User: The target is MazG nucleotide pyrophosphohydrolase from Pseudomonadota.

Target sequence: MNRTEYLLACLAEEAVEVAQRATKAMRFGCDEVQPGQELSNTQRIRQELSDLIAVAEMLEEAGVPVLPLDVDAVDRKKVKVLAFMEYSRKCGALS

Starting minibinder: NNGSKESEKIVAEIRQLIAELEASDDEDENLAILMEILAKLDELEASGEISKETINELYRMLLKVLKAKEKAIEAAQ

Predicted starting complex, target first:
């Protein structure tokens, strides 16, 4: 495994951590703090997103141009998410 | 030929549909208008005849309207 492949593996691992924390927020609530823990699920998601960005920055520095983010792509994704929410409401899946 | 002119007509249609979406309070009408806007945006992107900057502006206009509608839904709940 070369250095680029290692950083790509780190990126994938952090993406999984984000997904895992999102599912906990869905199951227990965004503001929930698990007994014995210090951070809420929202704060943990923020932490994992920060770790994901850190690896993306390392990839950029290593010559894999994943940054800067495409701000127009972000806006297009927000439109698509809002469109699917409207459809989800029509289906009765979202209130 | 009329290809570019037809694409400019689609741009105008999208702007009009966004205005109609903004004015509408009917959820079923809103979904229908939104789906039409998205289909026309896909058509523009596939044509390659309209600048990315114009297409991105249309998405930003649409996003503003959708955010406002989402806030209204949240406030009603």
């Amino acid at each position: 495994m070369n250095r680029t492949e290692y950083l790509l593996a780190c990126l994938a691992e952090e993406a999984v951590e984000v997904a895992q924390r999102a599912t906990k927020a869905m199951r227990f609530g965004c503001d929930e703090v698990q007994p014995g823990q210090e951070l809420s699920n929202t704060q943990r998601i923020r932490q994992e997103l920060s770790d994901l960005i850190a690896v993306a920055e390392m990839l950029e520095e290593a010559g894999v141009p994943v940054l800067p983010l495409d701000v127009d792509a972000v806006d297009r994704k927000k439109v698509k998410v809002l469109a699917f929410m409207e459809y989800s409401r029509k289906c009765g899946a979202l209130s | 030929n009329n290809g570019s002119k037809e694409s400019e007509k689609i741009v105008a249609e999208i702007r009009q549909l966004i205005a109609e979406l903004e004015a509408s309070d009917d959820e079923d009408e809103n979904l229908a208008i939104l789906m039409e806007i998205l289909a026309k945006l896909d058509e523009l992107e596939a044509s390659g005849e309209i600048s990315k900057e114009t297409i991105n502006e249309l998405y930003r206009m649409l996003l503003k309207v959708l955010k406002a509608k989402e806030k209204a839904i949240e406030a009603a709940q």

Model: Every structure and outcome here is a computed prediction, with no binding measured.

User: Binder Met35, in helix 2, only grazes target Ala83. What's the binding verdict on Met35→Gln?

Model: Indifferent: no real change is predicted, so the starting design remains the current lead. Glutamine finds no lasting contact, and methionine probably had little to lose.

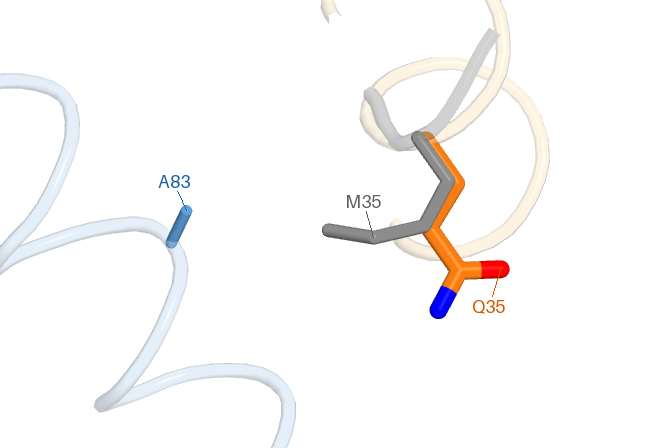
Met35→Gln beside target Ala83, with the old side chain gray, the new one orange and target residues blue. Each close-up shows one of several predicted models, with close polar atoms joined by dashes; the discussion ignores those that don't recur across predictions.

User: Binder Leu63, in helix 3, rests against target Asp75, Lys78 and Val79. Is Leu63→Phe likely to reinforce the interaction?

Model: No, it is predicted to undermine it severely. The mutant has no reliable placement on the target, perhaps because the rigid ring cannot fit where leucine does.

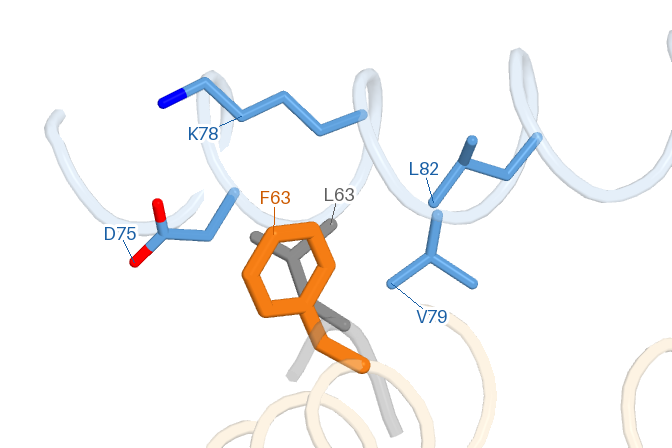
Leu63→Phe with target Asp75, Lys78, Val79 and Leu82.

User: Binder Glu27, in helix 2, has no consistent target contact. Is the Glu27→Arg mutant worse at binding than the current lead?

Model: No, it's predicted to be better, and it becomes the current lead. Arginine forms a salt bridge with target Glu86, and binder Glu70 no longer sits near that acid. These gains apparently outweigh bringing a positive charge near target Arg89.

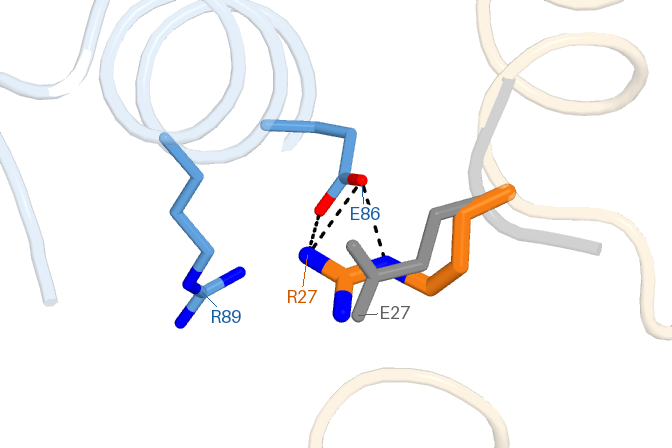
Glu27→Arg with target Glu86 and Arg89.

User: Binder Glu70, in helix 3, lies against target Leu82 and forms a salt bridge with Arg89. Does Glu70→Asn help or hurt?

Model: Neither, in the prediction, so glutamate stays. Asparagine still meets Leu82 and hydrogen-bonds to Arg89, which may compensate for the lost bridge.

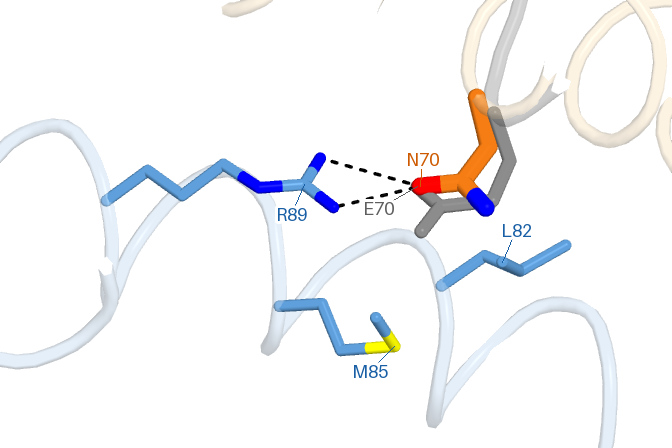
Glu70→Asn with target Leu82, Met85 and Arg89.

User: Binder Lys67, in helix 3, sits near another positive charge, target Lys78. Is Lys67→Arg a good or bad idea for binding?

Model: Neither, really. Modelled binding holds steady, and lysine stays. Arginine loses the close approach to Lys78 but only brushes target Leu82, seemingly too little to matter.

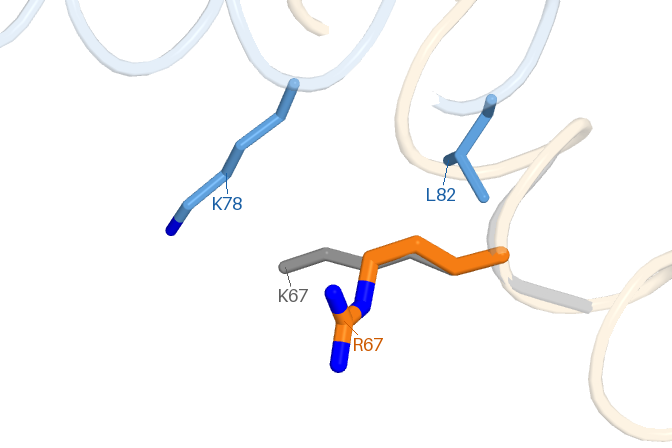
Lys67→Arg with target Lys78 and Leu82.

User: Binder Asn56, in helix 3, rests on target Asp72 and hydrogen-bonds to both it and Arg76. Does the Asn56→Lys mutant bind the target less well than the current lead?

Model: Yes, it is predicted to be worse. Lysine stays against Asp72 and forms a salt bridge there, but asparagine's hydrogen bonds are gone. An amide, able to both donate and accept, probably suits this acid and base pair better.

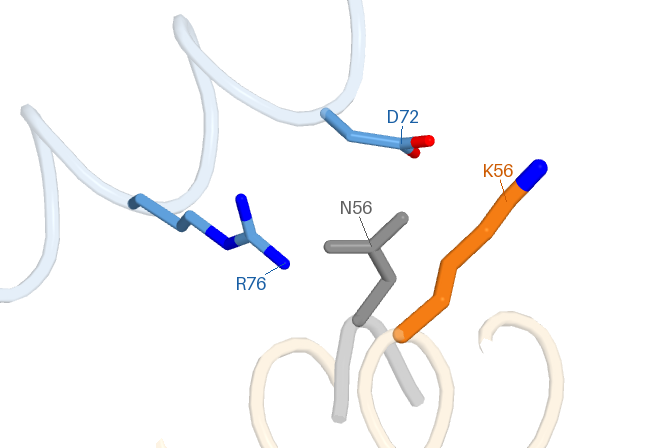
Asn56→Lys with target Asp72 and Arg76.

User: In the current lead, binder Met35 skims target Ala83 and Tyr87. What's the verdict on Met35→Phe?

Model: Favorable: stronger predicted binding makes this mutant, which retains Arg27, the current lead. The ring nestles against target Ala83, Phe84 and Tyr87, while binder Leu38 gains contact with target Lys80. Phenylalanine likely fills a hydrophobic, aromatic patch that neither methionine nor glutamine engages well.

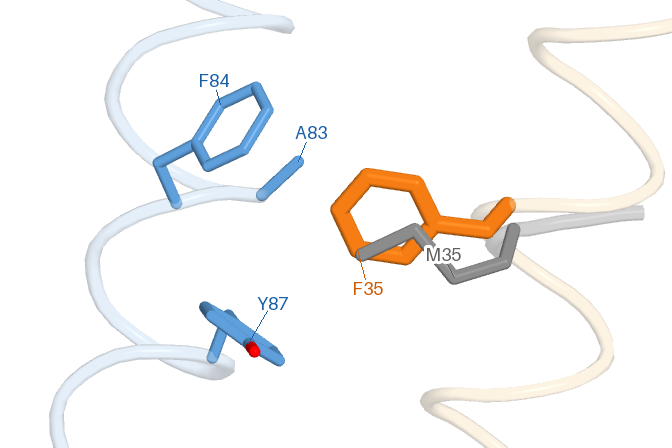
Met35→Phe with target Ala83, Phe84 and Tyr87.

User: Binder Tyr59, in helix 3, leans on target Arg76 and Val79. Is Tyr59→Ile likely to reinforce the interaction?

Model: No, predicted binding is far weaker. The binder sits differently, with isoleucine against target Arg76 and Lys80 and away from Val79. Tyrosine's broad ring may hold an orientation that a shorter, branched side chain cannot.

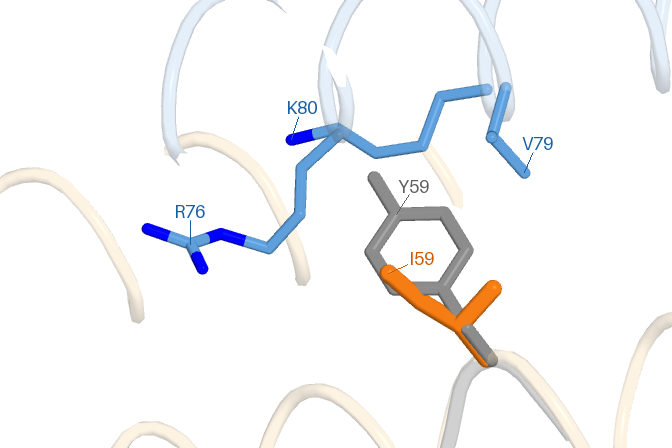
Tyr59→Ile with target Arg76, Val79 and Lys80, the old binder overlaid on the new pose.

User: Binder Arg60, in helix 3, forms a salt bridge with target Asp72. Is the Arg60→Glu mutant a worse binder than the current lead?

Model: Yes, it's computed to be worse. The bridge gives way to a negative charge near target Asp72 and Asp75, which probably repel it. A new salt bridge between binder Glu45 and target Arg76 apparently cannot compensate.

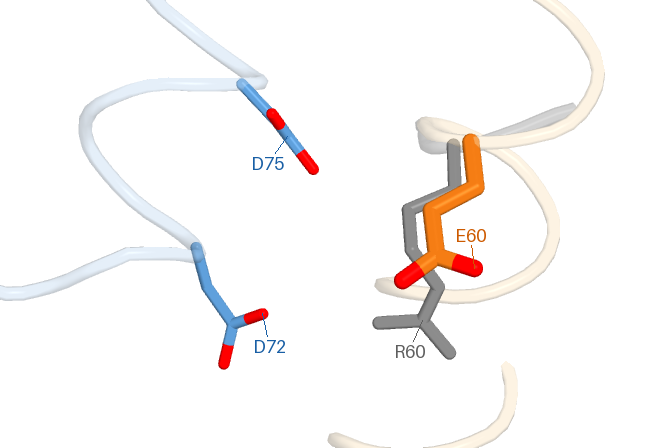
Arg60→Glu with target Asp72 and Asp75.

User: Binder Leu38, in helix 2, touches target Lys80. Does Leu38→Ile help or hurt?

Model: Neither, as modelled, so leucine stays. Isoleucine keeps the contact, suggesting that either shape can cover the hydrocarbon part of that lysine.

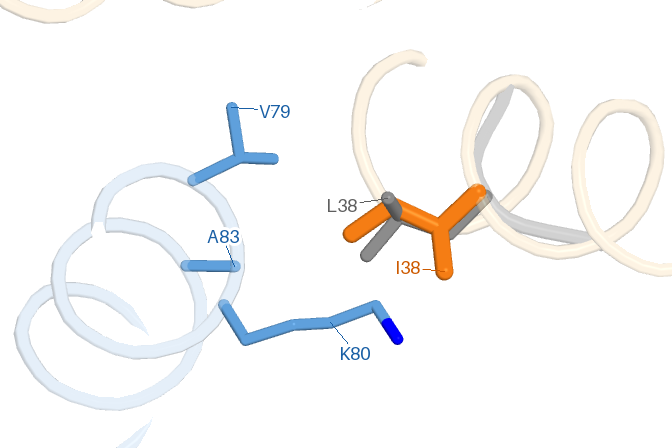
Leu38→Ile with target Val79, Lys80 and Ala83.

User: Binder Glu70 still touches target Leu82 and pairs with Arg89. Glu70→Asp: good idea or bad?

Model: Neither. Expected binding holds steady, and glutamate stays. The shorter acid preserves both the packing and the salt bridge, so exact reach seems unimportant here.

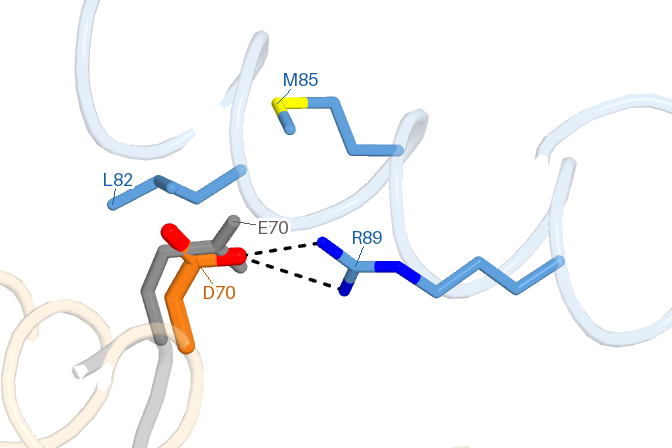
Glu70→Asp with target Leu82, Met85 and Arg89.

User: Binder Lys67 remains near target Lys78. Is the Lys67→Gln mutant worse at binding the target than the current lead?

Model: No, it is predicted to be equivalent, and the lead is unchanged. Glutamine removes the like charge and lightly touches target Leu82. Any repulsion from Lys78 is probably mild.

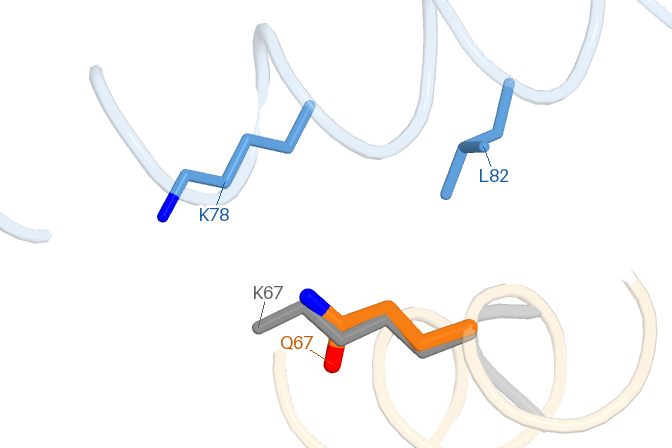
Lys67→Gln with target Lys78 and Leu82.

User: Binder Ile73, in helix 3, lies against target Arg89. What's the binding verdict on Ile73→Thr?

Model: Indifferent: predicted binding is similar, and isoleucine stays. The smaller threonine hardly reaches Arg89, suggesting that this contact contributes little.

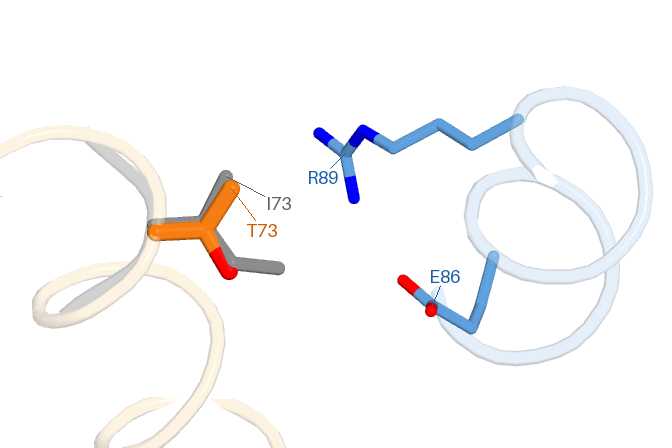
Ile73→Thr with target Glu86 and Arg89.

User: Binder Leu62, in helix 3, presses against target Val79. Is the interaction likely to be reinforced by Leu62→Lys?

Model: No, it is expected to be greatly undermined. No dependable bound arrangement emerges. The likely cost is burying a charge against valine, which offers nothing to offset it.

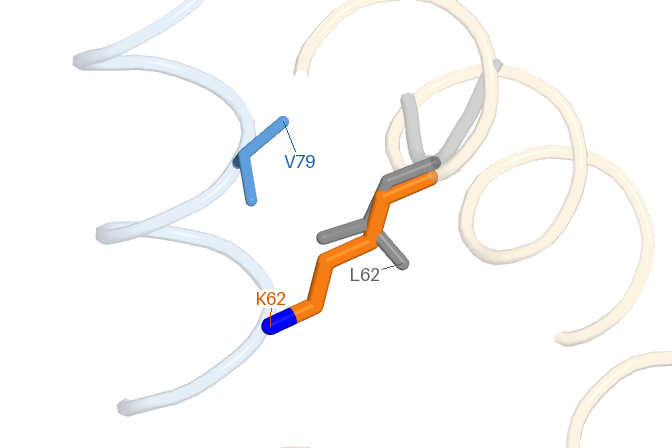
Leu62→Lys with target Val79.

User: Binder Leu63 still meets target Asp75, Lys78 and Val79. Is the Leu63→Tyr mutant worse than the current lead?

Model: Yes, its modelled binding is worse. Tyrosine keeps target Lys78 and Val79 but trades Asp75 for Leu82, and binder Lys67 is no longer near Lys78. Aromatic rings seem to fit poorly here, though the contacts don't explain why tyrosine costs less than phenylalanine did in the starting design.

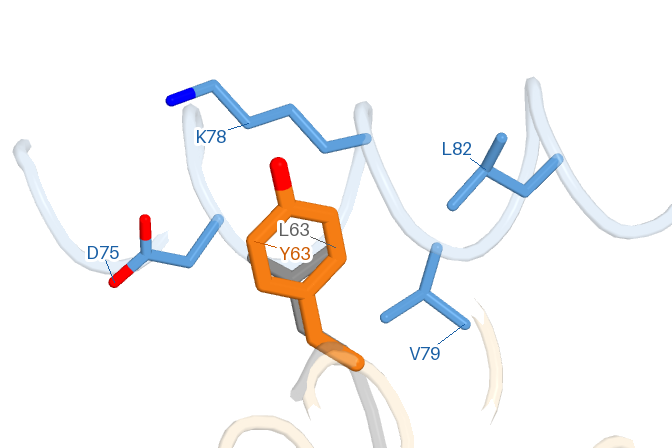
Leu63→Tyr with target Asp75, Lys78, Val79 and Leu82.

User: Binder Ser51 lies in a loop, without any persistent target contact. Does Ser51→Ala help or hurt?

Model: Neither, by the prediction, so serine stays. Alanine doesn't engage the target either, which probably explains the tolerance.

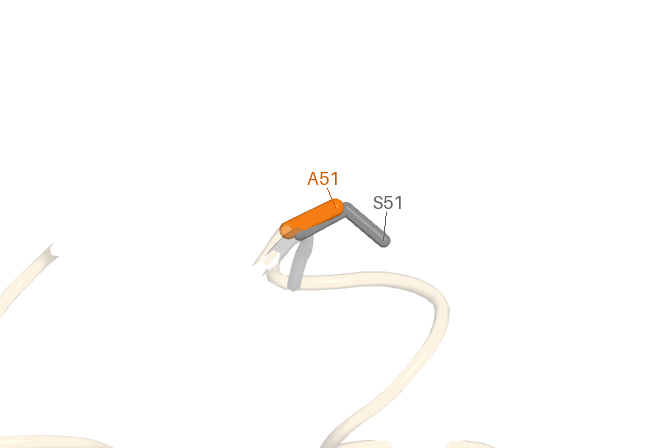
Ser51→Ala, with no target residue near enough to show.

User: Which design is best overall?

Model: The one carrying Glu27→Arg and Met35→Phe. It is predicted to bind better than the start, with a confidently modelled interface.

Its sequence: NNGSKESEKIVAEIRQLIAELEASDDRDENLAILFEILAKLDELEASGEISKETINELYRMLLKVLKAKEKAIEAAQ

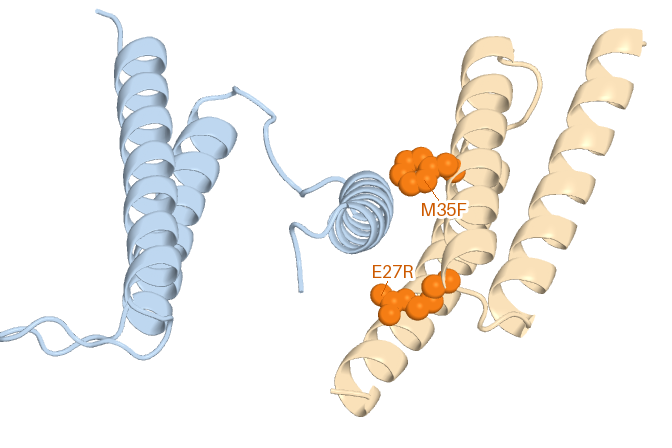
The whole final complex, with the target pale blue, the binder pale orange and the side chains from Glu27→Arg and Met35→Phe as orange spheres.

User: What does this target want from a binder?

Model: The predictions favor a closely fitted hydrophobic center. On binder helix 3, Tyr59, Leu62, Leu63 and the untested Leu66 gather around target Val79, with a ring preferred at 59 and leucine at 62 and 63. On helix 2, an aromatic residue at 35 covers target Ala83, Phe84 and Tyr87, beside the binder's untested Leu31 and Leu34, while either leucine or isoleucine serves at 38.

Around that center, they favor complementary polar groups: binder Arg27 facing target Glu86, binder Arg60 facing target Asp72, and an amide at binder position 56 linking target Asp72 and Arg76. Binder positions 51, 67, 70 and 73 tolerate the mutations tried, without gain.

For predicted binding, the things to avoid in the binder are isoleucine in place of the ring at 59, a charge like lysine's at 62, aromatic bulk at 63, an acid at 60 and lysine at 56.